# Fitting a Helical Minibinder to Pyridoxamine 5'-Phosphate Oxidase

How can a helix grip a surface made largely of loops, where greasy side chains lie among exposed backbone groups and charges? The nonpolar parts favor burial, but any polar group buried with them gives up water and needs a new partner. This is the problem posed by our site on pyridoxamine 5'-phosphate oxidase from Amycolatopsis.

The target sequence: MTARLPTAERMTGEGTVLDWAAVRDGLTQAKSFWLATVRPDGLPHLRPLLCAWLDDALHVCSNPSARKAKNVDGGSAAAIGTSCPRFDVVVEGPAERVTDVAALRRIADAFRDKYGWPVVERDGALDAEYAAPTAGAPPFAAYTVTPVTAFVFPTTEGPAPTRWRFG

The starting binder, 80 residues long: GRDRESDRERRRREERDRAFKLLFGFHGIVYRLVKKMRAAGVSERDIKRVLRKIKAALEKLFAEFPEVVRALHQYFAQLL

The two are predicted to dock like this:
Amino acid sequence: MTARLPTAERMTGEGTVLDWAAVRDGLTQAKSFWLATVRPDGLPHLRPLLCAWLDDALHVCSNPSARKAKNVDGGSAAAIGTSCPRFDVVVEGPAERVTDVAALRRIADAFRDKYGWPVVERDGALDAEYAAPTAGAPPFAAYTVTPVTAFVFPTTEGPAPTRWRFG
Amino acid sequence: GRDRESDRERRRREERDRAFKLLFGFHGIVYRLVKKMRAAGVSERDIKRVLRKIKAALEKLFAEFPEVVRALHQYFAQLL
Repeated sequence: MTARLPTAERMTGEGTVLDWAAVRDGLTQAKSFWLATVRPDGLPHLRPLLCAWLDDALHVCSNPSARKAKNVDGGSAAAIGTSCPRFDVVVEGPAERVTDVAALRRIADAFRDKYGWPVVERDGALDAEYAAPTAGAPPFAAYTVTPVTAFVFPTTEGPAPTRWRFG
Repeated sequence: GRDRESDRERRRREERDRAFKLLFGFHGIVYRLVKKMRAAGVSERDIKRVLRKIKAALEKLFAEFPEVVRALHQYFAQLL
């Protein structure tokens, strides 16, 4: 089934608007991402991590003792960015810890399919024999960043920088 | 449309994706090796020496894919 498309607005210029499918494919294919959160004292926190696009959202995992996990558990919103061959993209929205077992299993499957990381759901969290980089030691909390806005900055001729709004 | 991958770009991406999965597989194998070496009483110095040799070999294997080599360095930093 086709998910609902976000709506696009050119930010500048007269270039074309990249199809959302191309942006989504970039998010699906990119391997390294950056997660921005806000510390309790209001200062920024930015760390590289693995990320999977699934069900129109971005998913990350982390040992719950890591600063990024504590920031989200404490109510921080999130931004996730990555570089793709033809554009850079930033997705912004609320981040929430995932506790639903079926959702955790789908997220684990997405990480296995994308990275080959043998992560599974266990006891309301994610678990693996060994950690992914920057995830810390198992067990892992999973977090979903639900897009509210995405910014797409093309790095090739033709397309224009574009803001995408979800919902 | 014109925003879609060419066939050449797709083949390159698929090769890179396979390399990432191989790297993650090797990471798992190396992790298990380290656990077995520790259980057998192998010194941390000797474990690190073996890991450095394995890392060097994997760097050569994945040299065509810089993002895979970057991930290799991140993965092995957690083992050392």

All structures and effects on binding here come from computation, not experiment. Each variant is compared with the parent sequence, meaning the best design so far.

## 1. Phenylalanine 20 to tryptophan

Can you say whether swapping phenylalanine 20 to tryptophan raises binding?

Result: It does, in the prediction, and the swap is kept. On the binder's first helix, Phe20 rests against only the target's Lys31. Tryptophan preserves that contact and reaches Leu50 and Tyr115, so its larger ring probably buries more nonpolar surface.

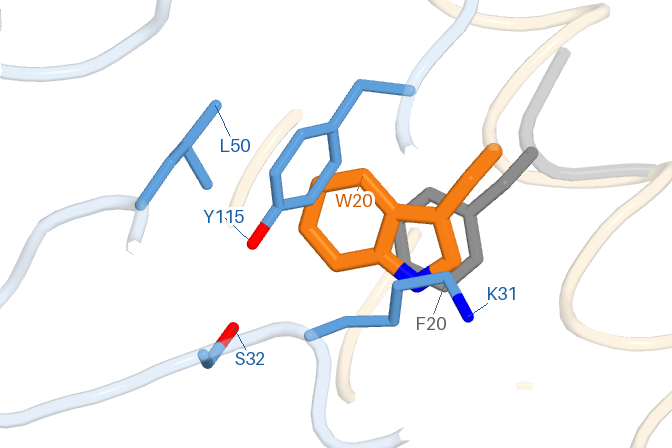
Phenylalanine 20 to tryptophan, with the old side chain gray, the new one orange, and target Lys31, Ser32, Leu50 and Tyr115 blue. Here and below, any dashes link polar atoms that lie close in one sampled model; the discussion ignores those that don't recur across predictions.

## 2. Glutamine 74 to leucine

Weaker or stronger: the binder with glutamine 74 changed to leucine?

Result: Neither, as modelled, so the parent sequence stays. On the third helix, glutamine grazes target Pro48, Pro133 and Thr134. Leucine settles against Thr134, apparently too small a gain to matter.

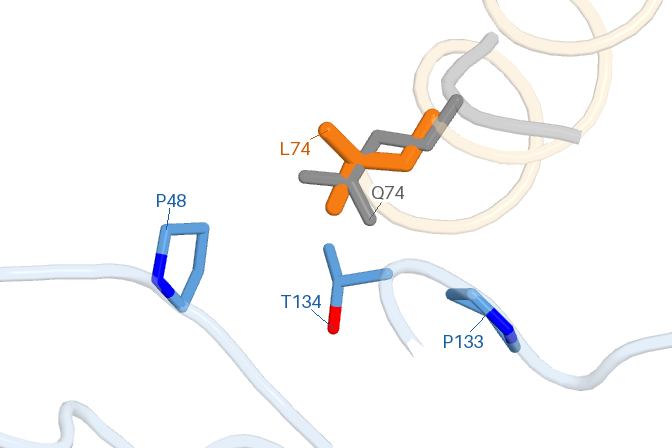
Glutamine 74 to leucine, near target Pro48, Pro133 and Thr134.

## 3. Positions 13, 24, 27 and 67

Does a variant combining arginine 13 to lysine, phenylalanine 24 to tyrosine, histidine 27 to phenylalanine and glutamate 67 to leucine show enhanced affinity?

Result: No, predicted affinity is greatly diminished, and the variant is dropped. In the parent sequence, Arg13 hydrogen-bonds to target Gln29, Phe24 sits in a largely nonpolar pocket, His27 meets target Tyr130 and Pro133, and Glu67 lies against target Lys31. The variant cannot be placed reliably, and this result alone cannot tell us which swap is responsible.

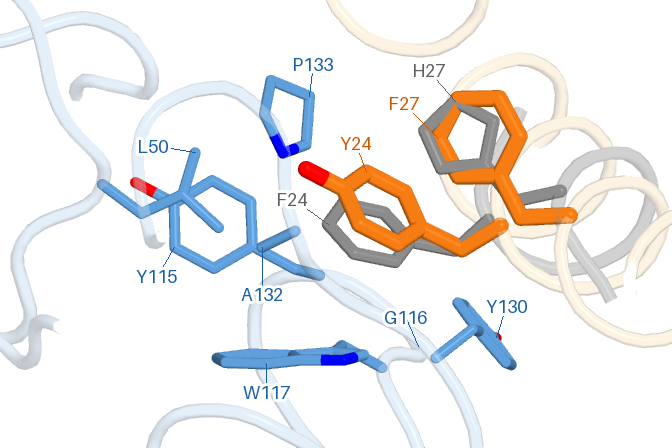
Phenylalanine 24 to tyrosine and histidine 27 to phenylalanine, with target residues including Leu50, Trp117, Tyr130 and Pro133.

## 4. Histidine 27 to arginine

Compare the histidine 27 to arginine variant with the parent sequence: which binds more tightly?

Result: The parent sequence, by a wide computed margin, so it stays. His27, on the first helix, lies against the rings of target Tyr130 and Pro133. With arginine, no dependable binding arrangement emerges. A long, charged side chain may be a poor match for those rings.

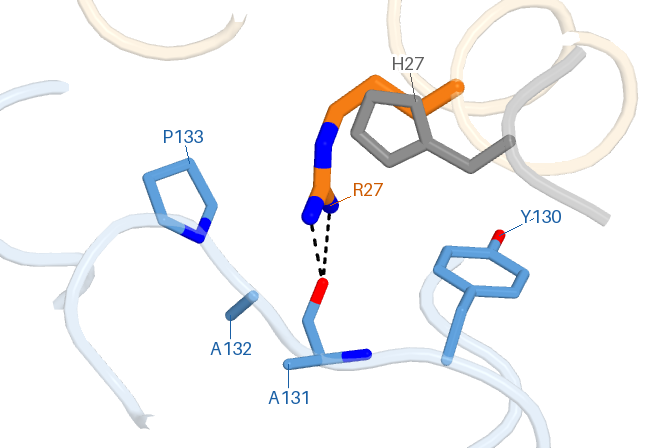
Histidine 27 to arginine, beside target Tyr130, Ala131, Ala132 and Pro133.

## 5. Alanine 71 to glycine

Is alanine 71 to glycine tolerated without loss of affinity?

Result: No, predicted affinity falls, and alanine stays. Either residue only brushes target Pro133, but with glycine the binder's Trp20 loses contact with target Leu50. Removing the methyl group may loosen the third helix and disturb packing nearby.

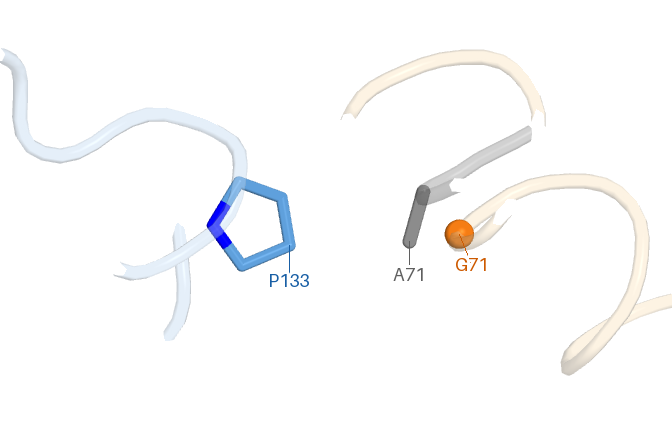
Alanine 71 to glycine, near target Pro133.

## 6. Positions 3, 9, 17 and 24

Do aspartate 3 to glutamate, glutamate 9 to histidine, aspartate 17 to glutamate and phenylalanine 24 to lysine together raise binding?

Result: They don't; they sharply lower predicted binding, and none is kept. In the parent sequence, Asp3 makes a backbone hydrogen bond to target Arg86, while Glu9 and Asp17 form salt bridges with target Arg86 and Lys31, respectively. The variant has no trustworthy placement. Putting a charge in the pocket that held Phe24 is a plausible cause, though that swap is not isolated.

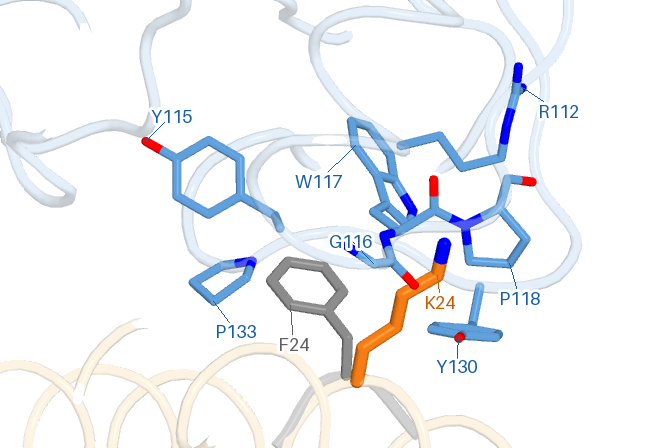
Phenylalanine 24 to lysine, overlaid on the parent sequence's pose, with target residues including Tyr115, Trp117, Tyr130 and Pro133.

## 7. Phenylalanine 24 to tyrosine

Weaker or stronger: the binder with phenylalanine 24 to tyrosine alone?

Result: Far weaker, by prediction, so phenylalanine stays. From the first helix, Phe24 nestles among target Leu50, Tyr115, Gly116, Trp117, Ala132 and Pro133, and its backbone hydrogen-bonds to Tyr130. One added hydroxyl leaves the binder without a convincing placement, perhaps because the pocket offers it neither room nor a partner. This swap could suffice to explain variant 3.

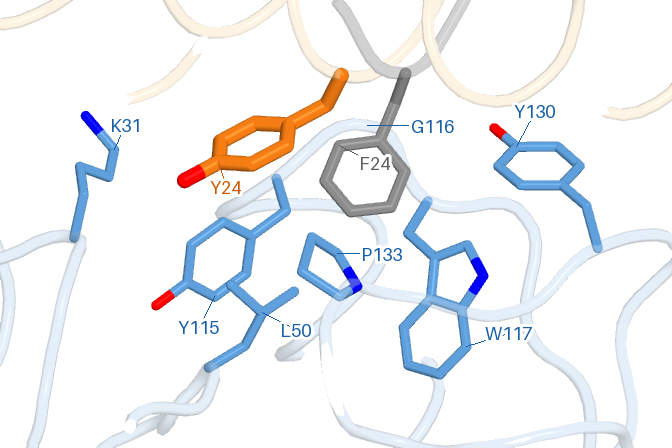
Phenylalanine 24 to tyrosine, among target residues including Leu50, Tyr115, Trp117 and Tyr130.

## 8. Tyrosine 31 to arginine

Does the tyrosine 31 to arginine variant show enhanced affinity over the parent sequence?

Result: No, computed affinity is diminished, and the swap is dropped. Both side chains reach from the first helix to target Glu129 and Tyr130, and arginine adds a hydrogen bond to the Glu129 backbone. However, the binder's Arg32 stops packing against Glu129, suggesting that the adjacent arginines compete.

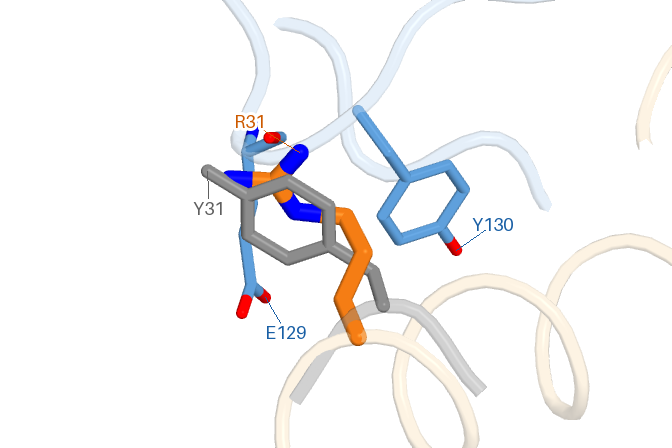
Tyrosine 31 to arginine, beside target Glu129 and Tyr130.

## 9. Alanine 71 to isoleucine

Which binds more tightly, the alanine 71 to isoleucine variant or the parent sequence?

Result: The parent sequence is predicted to, and it stays. Isoleucine makes fuller contact with target Pro133. Yet binder Trp20 loses target Leu50 and Tyr115, and binder Lys21 loses its hydrogen bond to the target's Asp113 backbone. The branched side chain may act as a wedge.

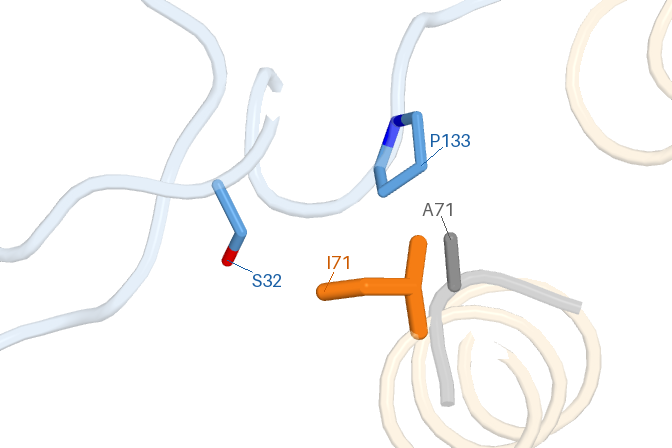
Alanine 71 to isoleucine, near target Ser32 and Pro133.

## 10. Glycine 28 to phenylalanine

Is glycine 28 to phenylalanine tolerated without loss of affinity?

Result: No, modelled affinity drops, so glycine remains. Gly28, on the first helix, just skims target Tyr130. The variant's placement is uncertain, so we can only infer that a large ring crowds this close approach to the target loop.

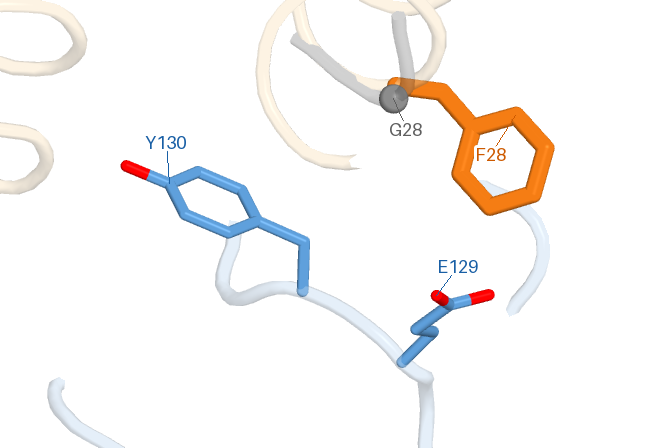
Glycine 28 to phenylalanine, near target Glu129 and Tyr130.

## 11. Histidine 27 to phenylalanine

Can you say whether histidine 27 to phenylalanine, on its own, raises binding?

Result: It does, with a large predicted gain, and this becomes the parent sequence. The target partners are still Tyr130 and Pro133, so the explanation probably lies in the quality of the contact. Phenylalanine offers those rings a nonpolar face and sheds water more cheaply than histidine. Notice that variant 3 contains this same swap, its benefit hidden by its companions.

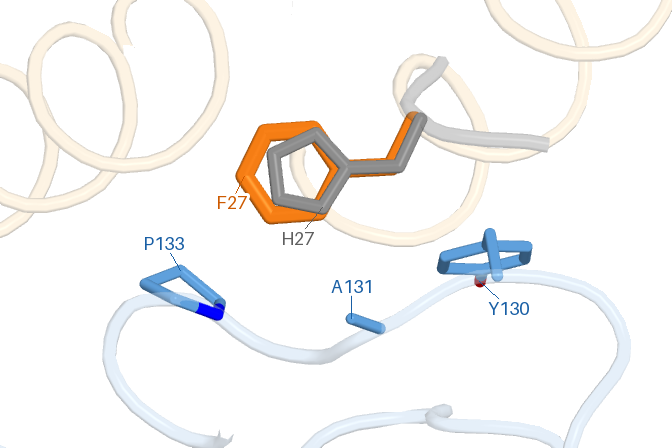
Histidine 27 to phenylalanine, beside target Tyr130, Ala131 and Pro133.

## 12. Lysine 21 to asparagine

Weaker or stronger: the binder with lysine 21 changed to asparagine?

Result: Weaker, as computed, and lysine stays. From the first helix, Lys21 hydrogen-bonds to the backbone of target Asp113, whereas the shorter asparagine bonds to that of Gly116. The trade seems unequal, perhaps because a positive charge suits the carbonyls at the end of a target helix.

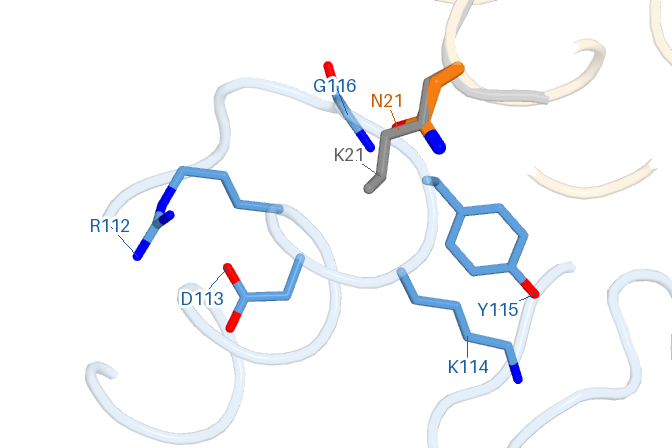
Lysine 21 to asparagine, beside target Arg112 through Gly116.

## 13. Serine 6 to threonine

Does the serine 6 to threonine variant show enhanced affinity?

Result: No, predicted affinity is comparable, and the parent sequence stands. Position 6 lies in the binder's opening loop, where neither residue makes lasting contact with the target, so the extra methyl presumably has nothing to bury itself against.

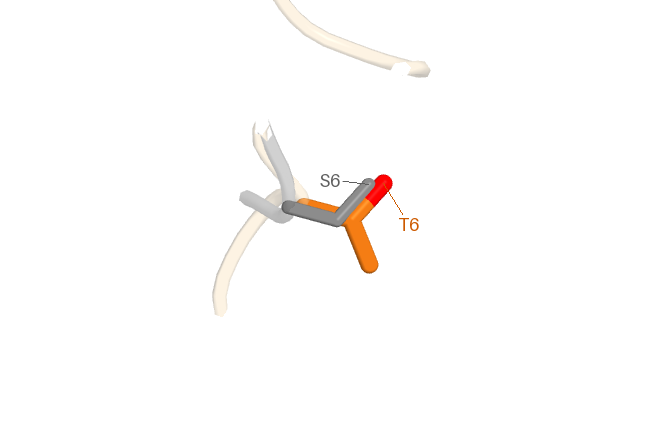
Serine 6 to threonine, with no target residue close enough to draw.

## 14. Positions 2, 31, 75 and 78

Take arginine 2 to leucine, tyrosine 31 to histidine, tyrosine 75 to tryptophan and glutamine 78 to glutamate together: which binds more tightly, this variant or the parent sequence?

Result: The variant, in the prediction, and all four swaps carry forward. Binder His31 retains tyrosine's packing with target Glu129 and Tyr130 and adds a hydrogen bond to the Glu129 backbone. On the third helix, where Tyr75 only grazes the target, Trp75 rests on target Pro133 and hydrogen-bonds to the Ala131 backbone. Positions 2 and 78 give up faint contacts. The new hydrogen bonds are an attractive explanation, but no single swap can claim the gain.

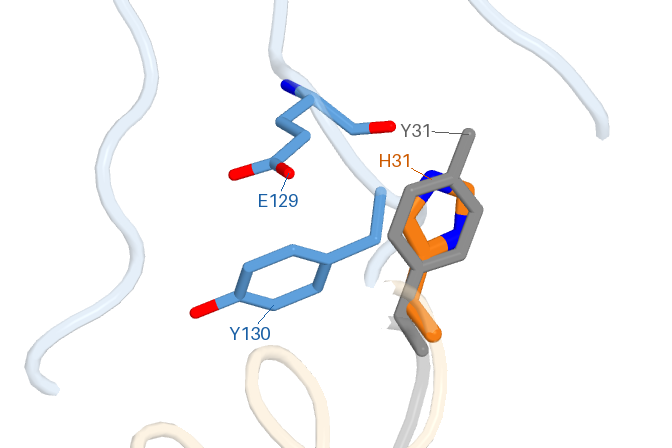
Tyrosine 31 to histidine, beside target Glu129 and Tyr130.

## 15. Tryptophan 20 to leucine

Is tryptophan 20 to leucine tolerated without loss of affinity?

Result: No, expected affinity declines, so tryptophan stays. Leucine still touches target Lys31 and Tyr115 but misses Leu50, and binder Glu67 no longer packs against target Ser32. Like phenylalanine, leucine seems too small to span this patch.

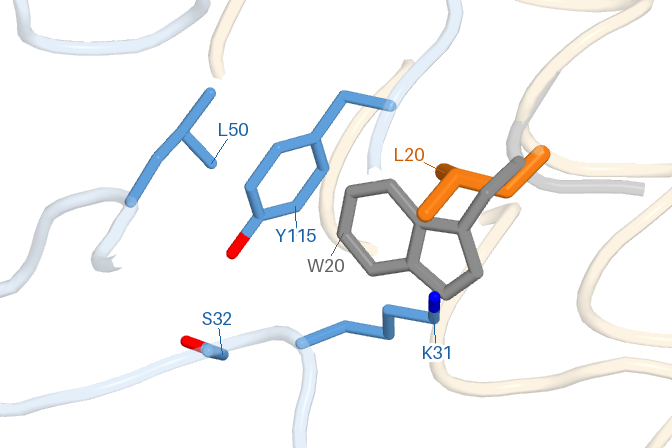
Tryptophan 20 to leucine, with target Lys31, Ser32, Leu50 and Tyr115.

## 16. Alanine 71 to leucine

Does swapping alanine 71 to leucine raise binding?

Result: It doesn't; it greatly lowers modelled binding and is discarded. Leucine presses on target Pro133, which alanine hardly reaches, but binder Trp20 loses target Leu50, and binder Glu67 loses both its packing with target Ser32 and its hydrogen bond to that residue's backbone. Glycine, isoleucine and leucine all cost the Leu50 contact, suggesting that alanine sets a spacing its neighbors depend on.

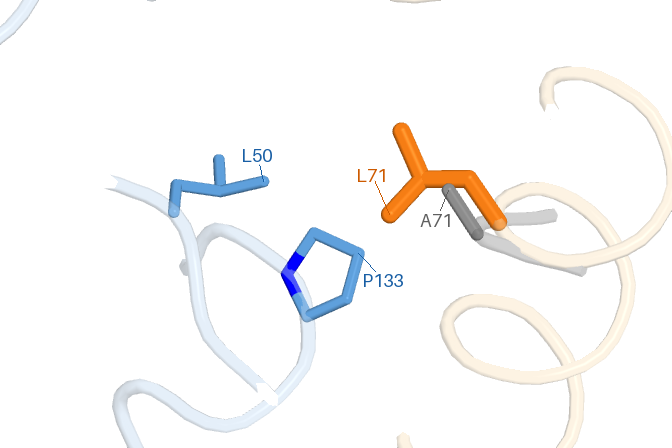
Alanine 71 to leucine, near target Leu50 and Pro133.

## 17. Tryptophan 75 to isoleucine

Weaker or stronger: the binder with tryptophan 75 changed to isoleucine?

Result: Weaker, by prediction, and tryptophan is retained. Isoleucine lies against target Ala132 and Pro133, but lacks the ring NH that can donate a hydrogen bond to the Ala131 backbone. Binder Glu67 also loses its bond to the target's Ser32 backbone. Nonpolar contact alone appears not to replace what tryptophan offers.

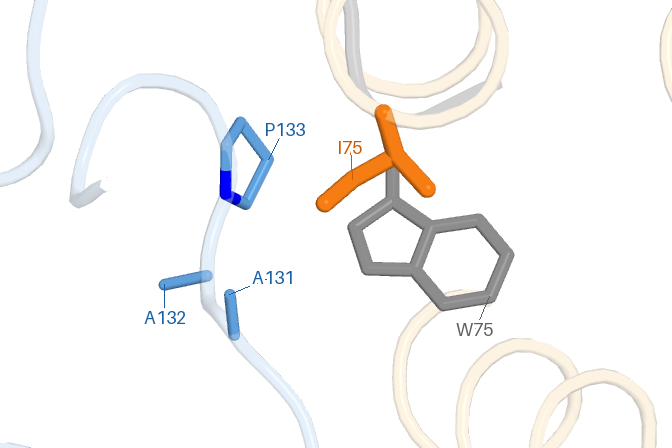
Tryptophan 75 to isoleucine, beside target Ala131, Ala132 and Pro133.

## 18. Glutamate 9 to leucine

Does the glutamate 9 to leucine variant show enhanced affinity over the parent sequence?

Result: No, computed affinity is comparable, and glutamate stays. Early in the first helix, Glu9 forms a salt bridge with target Arg86, whereas leucine finds no stable partner. The bridge apparently contributes little, as is common when water competes for both charges.

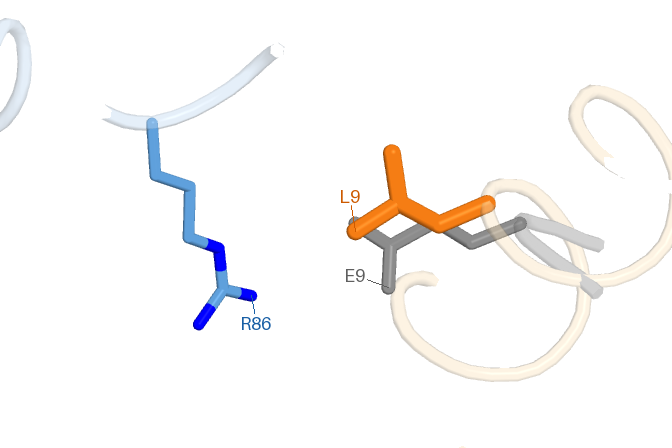
Glutamate 9 to leucine, near target Arg86.

## What does this target want from a binder?

The best design is variant 14, which inherits the swaps of variants 1 and 11. It is predicted to bind far better than the start, with a confidently modelled interface.

Its sequence: GLDRESDRERRRREERDRAWKLLFGFFGIVHRLVKKMRAAGVSERDIKRVLRKIKAALEKLFAEFPEVVRALHQWFAELL

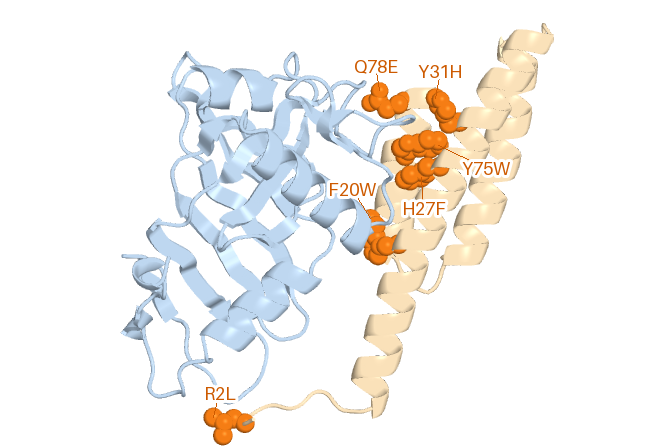
The whole final complex, with the target pale blue, the binder pale orange and side chains that differ from the start as orange spheres.

The predictions favor an aromatic stripe along the binder's first helix: tryptophan at 20 to span target Lys31, Leu50 and Tyr115, phenylalanine at 24 to fill the pocket, and phenylalanine at 27 against target Tyr130 and Pro133.

Around this core, they favor side chains that hydrogen-bond to the target's backbone, with binder Lys21 reaching Asp113 and binder Trp75 reaching Ala131. The binder's His31 and Glu67 make similar bonds, and its Asp17 and Arg32 form salt bridges, though their separate contributions are untested.

The predictions also favor keeping the binder's Gly28 and Ala71, and avoiding a hydroxyl, and probably a charge, at 24, as well as arginine at 27 or 31. They are indifferent to the swaps tried at 6, 9 and 74. Throughout, they suggest weighing any new contact against the contacts it costs elsewhere.